# Tuning a helical minibinder against a Knr4/Smi1-like protein

The target was a Knr4/Smi1-like domain-containing protein, possibly a single domain of it: MAKTFRTLYGSGLSGRTNFTDAVVEGECVNDYRALMNDFARETMRIGAAWPLVGVRGLKDREIHAIEEALRLRLPAAYRAFLQTMGRSAGALFGDVTMTFDGPGPLLALQHDARDYAAGLGSPPRLKPEAFVFSDYGGSQFSFFLCDRREADPEIFDYEAGNIDPPQPAGRFTDTIRYHLKEYPHRRKPFLWW

The starting design was a minibinder of 63 residues: MTPEERYRAKSRRFSRHTAERSRDARLRELALAALQALDNGEFDERRRRFIRAYFEARRRRMR

The site combined acidic side chains (Asp135, Asp157, Glu159, Glu182), exposed tyrosines (Tyr116, Tyr136, Tyr178) and a loop through Gly137 and Gly138. The binder met it mainly with helices 1 and 3. Nothing was tested at the bench: all structures and effects on binding were computed. Each trial was built on, and compared with, the best design so far.

## The binder's first loop and helix 3

The first trial, R23L, was predicted to be severely damaging. In the loop after helix 1, binder Arg23 had formed a salt bridge with target Glu182 and a hydrogen bond to His185. With leucine, no reliable binding pose emerged, so the cause was uncertain; a greasy side chain may have suited this polar spot poorly.

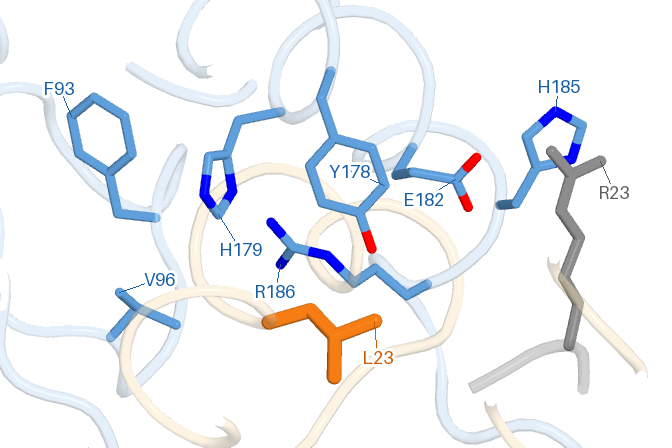
R23L overlaid on the earlier pose near target Glu182 and His185, with the old side chain gray, the new one orange and target residues blue. Only one of the repeated predictions is pictured each time, with dashes for its possible hydrogen bonds; the description keeps to bonds found in a majority of the models.

R48K, in helix 3, was predicted to be neutral. The arginine had paired with target Glu159, whereas the lysine kept the charge but only grazed that residue. This salt bridge appeared dispensable, and the starting design was retained.

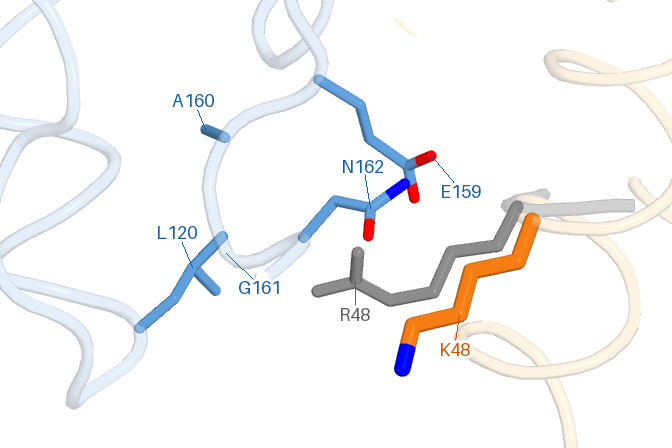
R48K near target Glu159 and Ala160.

With R23S, the modelled interaction held steady, and the substitution was not adopted. Serine still rested against target His185 but gave up the Glu182 salt bridge. Losing that bridge therefore could not by itself explain the leucine result, and the size or hydrophobicity of leucine seemed a likelier cause.

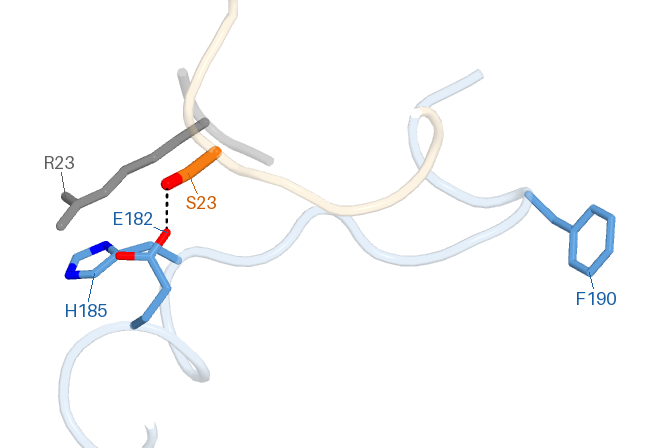
R23S beside target Glu182 and His185.

R52F made the modelled interaction much weaker. Binder Arg52, in helix 3, had also formed a salt bridge with target Glu159, while phenylalanine found no lasting partner. Hydrogen bonds from binder residues 20, 21 and 23 disappeared too. A bulky nonpolar ring was plausibly a poor neighbor for the carboxylate.

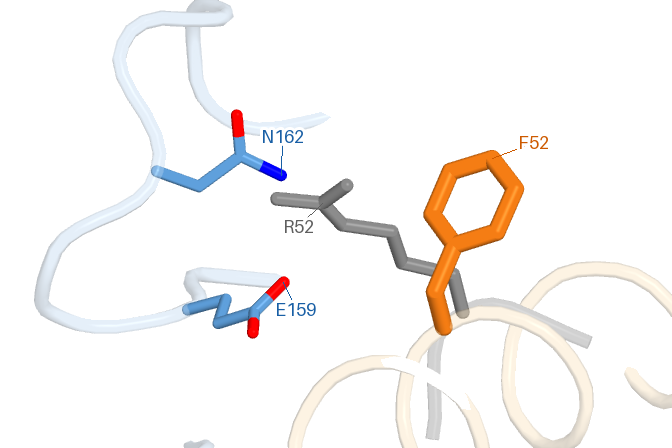
R52F near target Glu159 and Asn162.

Near the end of helix 3, R61M was predicted to be tolerated, without improving on the start. Methionine lost the arginine's salt bridge to target Glu182 but lay against both that residue and Tyr178. A long, flexible side chain apparently sufficed without a charge.

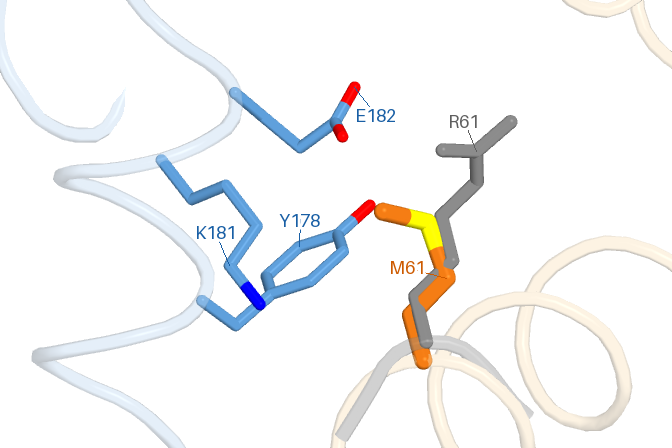
R61M beside target Tyr178, Lys181 and Glu182.

R48N left the modelled interaction essentially unchanged and was set aside. The short, uncharged asparagine only brushed target Gln140 and Glu159, suggesting that binder position 48 needed neither the salt bridge nor a positive charge.

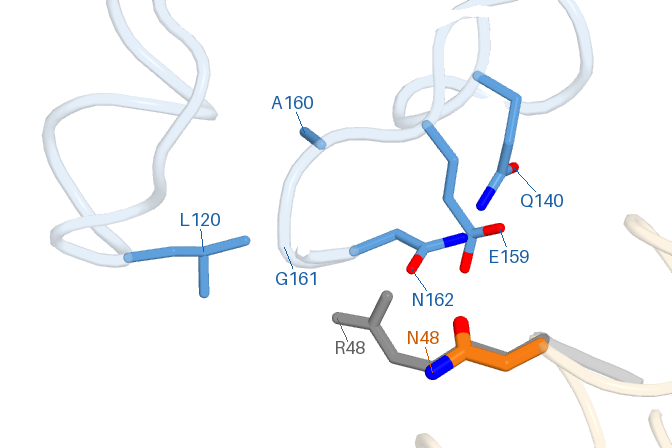
R48N near target Gln140 and Glu159.

R52T was predicted to be neutral, so the starting design remained the best so far. Threonine lost the salt bridge and scarcely reached target Glu159. The same hydrogen bonds from binder residues 20, 21 and 23 vanished as with R52F, which pointed to the phenylalanine itself, rather than the lost contacts, as the earlier liability.

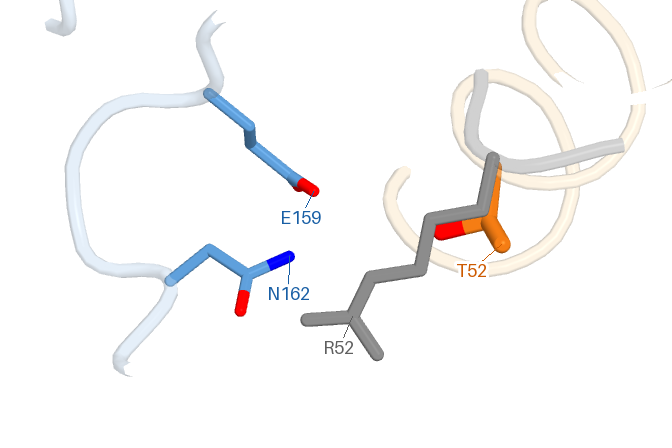
R52T near target Glu159 and Asn162.

## Helices 1 and 3 along the central site

T18V, in helix 1, made the modelled interaction stronger and was carried forward. Neither threonine nor valine made steady contact with the target. Binder Arg21 shifted toward target Arg187, but it had also done so in neutral trials, so the contacts did not explain the gain. Replacing a hydroxyl with a methyl group may have improved the binder's own packing.

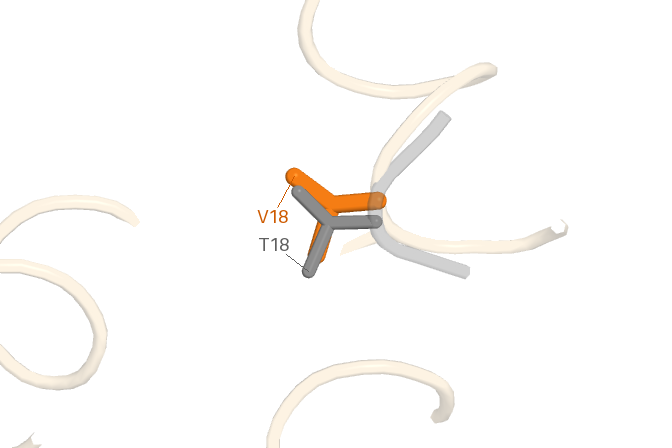
T18V, with no target residue close enough to be drawn.

The combination of F14W, H17A, R52Y and F55L was predicted to be strongly deleterious. Binder Phe14 had sat against target Val96, Tyr136 and Gly137, His17 against Gly94 and Asp95, and Phe55 against Tyr136, Gln140 and Asp157; Arg52 had paired with Glu159. The variant had no dependable pose. Reshaping the central packing, or again placing a ring at position 52, could have been responsible, but the effects could not be separated.

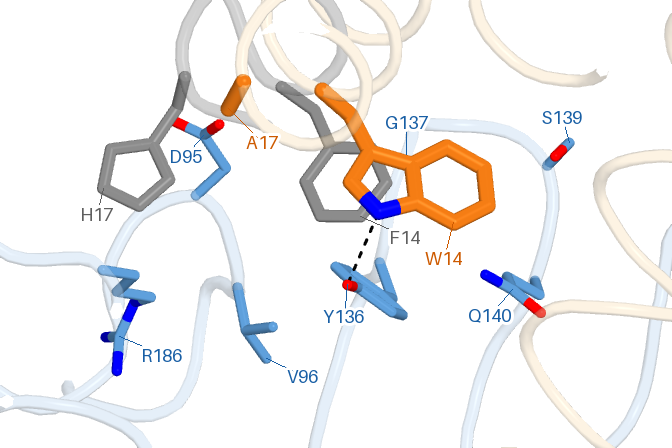
F14W and H17A near target Asp95, Val96, Tyr136 and Gly137.

R13W, F55V, R59Y and R61V together made the modelled interaction far weaker. Binder Trp13 gained fuller contact with target Asp95, and Val61 still touched Tyr178. However, Val55 hardly reached the surface that phenylalanine had covered, and Tyr59 lost the arginine's salt bridge to Asp157, keeping only the contact with Ala169. The Arg52–Glu159 pair also broke. Poorer coverage around target Tyr136 and Asp157 was a plausible cause, though no substitution was isolated.

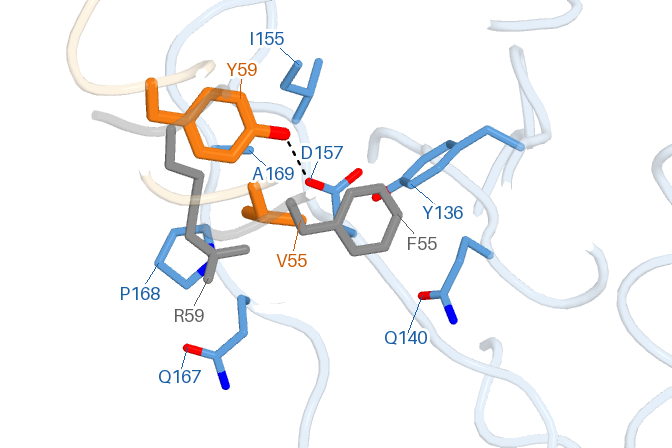
R59Y and F55V near target Tyr136, Gln140, Asp157 and Ala169.

## The binder's two ends

Y7R, early in helix 1, was predicted to be advantageous and joined T18V in the best design so far. Arginine kept the tyrosine's contacts with target Tyr116 and Gly138 but lost the one with Ser139, while binder Ser11 came to rest against Gly137. The arginine formed no salt bridge, so the gain had no obvious single source. Its flexibility may have let the helix settle better against the glycine loop.

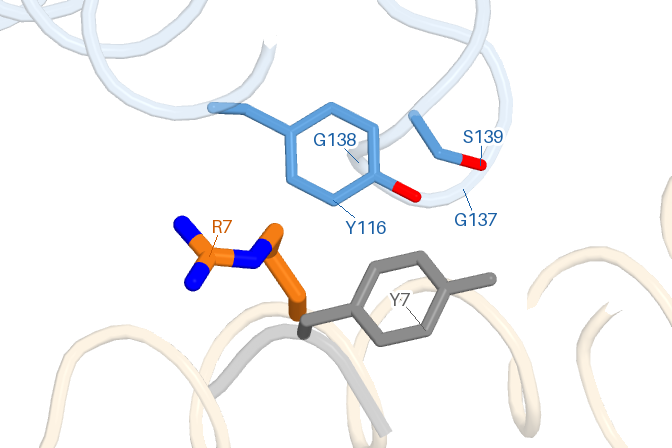
Y7R beside target Tyr116, Gly138 and Ser139.

At the C-terminus, R63Y was predicted to make no real difference and was not kept. The arginine had donated a hydrogen bond to the backbone of target Pro168, whereas tyrosine just skimmed Lys181. That terminal bond seemed to contribute little.

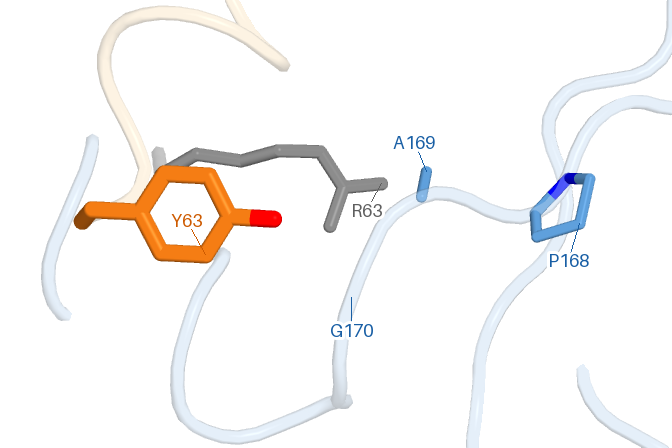
R63Y near target Pro168, Ala169 and Gly170.

## Helix 3 and the stretch from helix 1 into helix 2

A trial combining S22L, R48N, I51L and F55Y was predicted to be highly damaging. Binder Ser22 had lightly touched target Phe190, Arg48 had engaged Glu159 and Ala160, and Ile51 and Phe55 had shared Gln140. The variant could not be placed on the target with confidence. Because R48N alone had been tolerated in the starting design, suspicion fell on the other three. An added hydroxyl at position 55, for example, might have crowded a close fit.

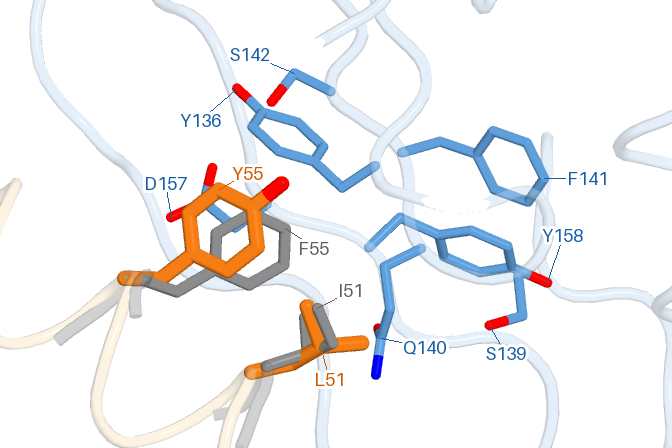
F55Y and I51L overlaid on the earlier pose near target Tyr136, Gln140 and Asp157.

A19K, late in helix 1, was predicted to be sharply deleterious. The alanine had no stable target contact to lose, yet the lysine variant lacked a trustworthy pose. Contacts offered no explanation, although a long, charged side chain might have disturbed the binder's own packing.

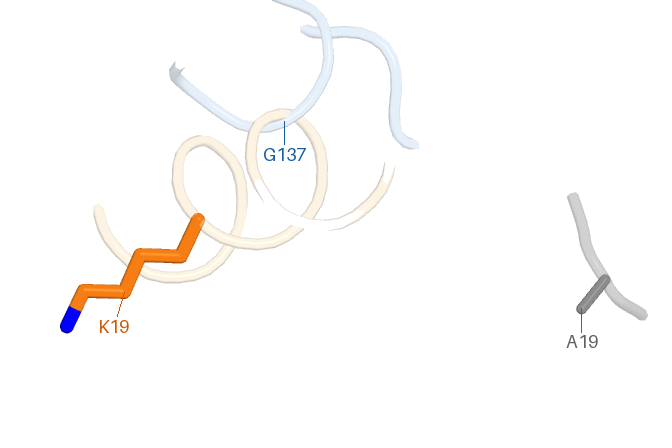
A19K overlaid on the earlier pose, with target Gly137.

The modelled interaction also became much weaker with R28Y. In helix 2, binder Arg28 had leaned against target Phe190, and with tyrosine no convincing pose was found. That contact had lapsed harmlessly with R23S, so the rigid ring or the loss of charge was a more plausible cause.

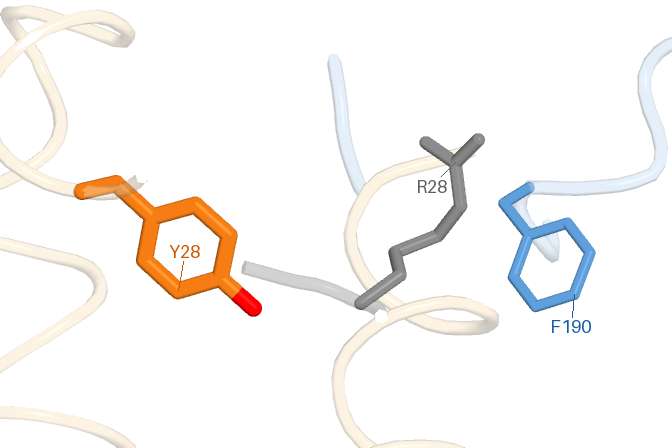
R28Y overlaid on the earlier pose beside target Phe190.

## The start of helix 1 and both ends of helix 3

P3K, N40P, D44E and R58K were together predicted to be beneficial, and all four were kept. Binder Lys3 formed a salt bridge with target Asp115, where proline had made no steady contact. Lys58 preserved the arginine's interactions with Tyr136, Asp157 and Tyr178 and added a hydrogen bond to Ser142. Pro40, like the asparagine before it, stayed clear of the target, and Glu44 lost the aspartate's faint contact with Tyr116. Binder Ser11 also gained a hydrogen bond to the Gly137 backbone. The new polar contacts could account for the gain, but no single substitution could be credited.

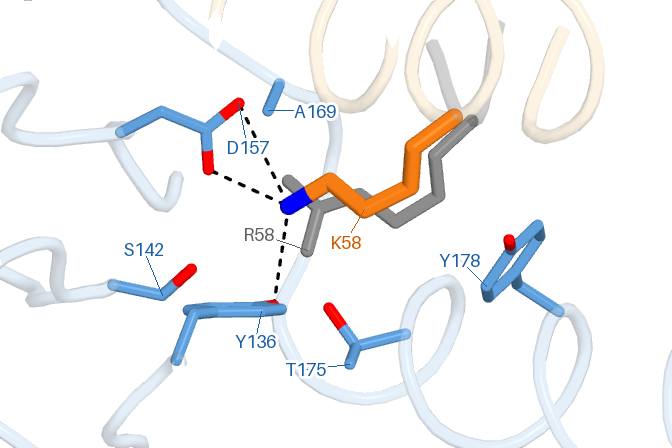
R58K among target Tyr136, Ser142, Asp157 and Tyr178.

## The complete interface

The best design overall carried P3K, Y7R, T18V, N40P, D44E and R58K: MTKEERRRAKSRRFSRHVAERSRDARLRELALAALQALDPGEFEERRRRFIRAYFEAKRRRMR

Its interface was modelled with confidence, and its predicted binding was much stronger than that of the starting design.

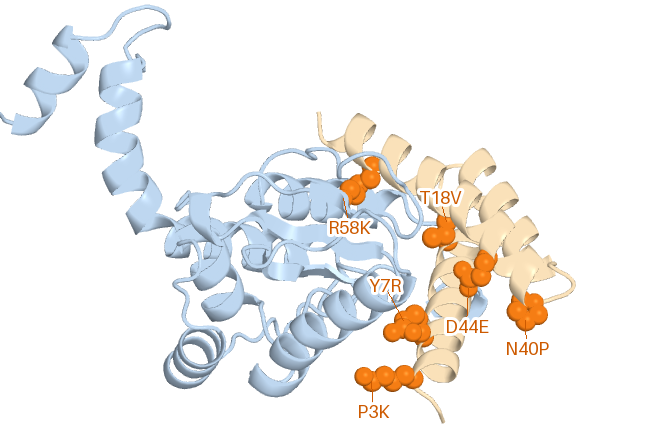
The final complex, with the target pale blue, the binder pale orange and the side chains that differ from the start as orange spheres.

## What the predictions favor at this site

The predictions favored an aromatic center bordered by long, positively charged side chains. Binder Phe14, Tyr54 and Phe55 gathered around target Tyr136, with Ile51 against Gln140 and Met62 against Tyr178. Every trial that replaced Phe55 fared much worse in the models, though always with other substitutions present.

Around this center, binder Lys3 paired with target Asp115, Lys10 with Asp135, and Lys58 and Arg59 with Asp157. Arg7 and the small, polar Ser11 hydrogen-bonded to the glycine loop's backbone, while Arg47 bonded to Ser139 and Gln140. Away from the target, valine was preferred to threonine at position 18.

Not every salt bridge appeared necessary: binder positions 23, 48 and 52 each accepted a small polar residue, and position 61 accepted methionine. The predictions argued against leucine at 23, lysine at 19, tyrosine at 28 and phenylalanine at 52. At this polar rim, they favored keeping side chains polar and avoiding new hydrophobic bulk.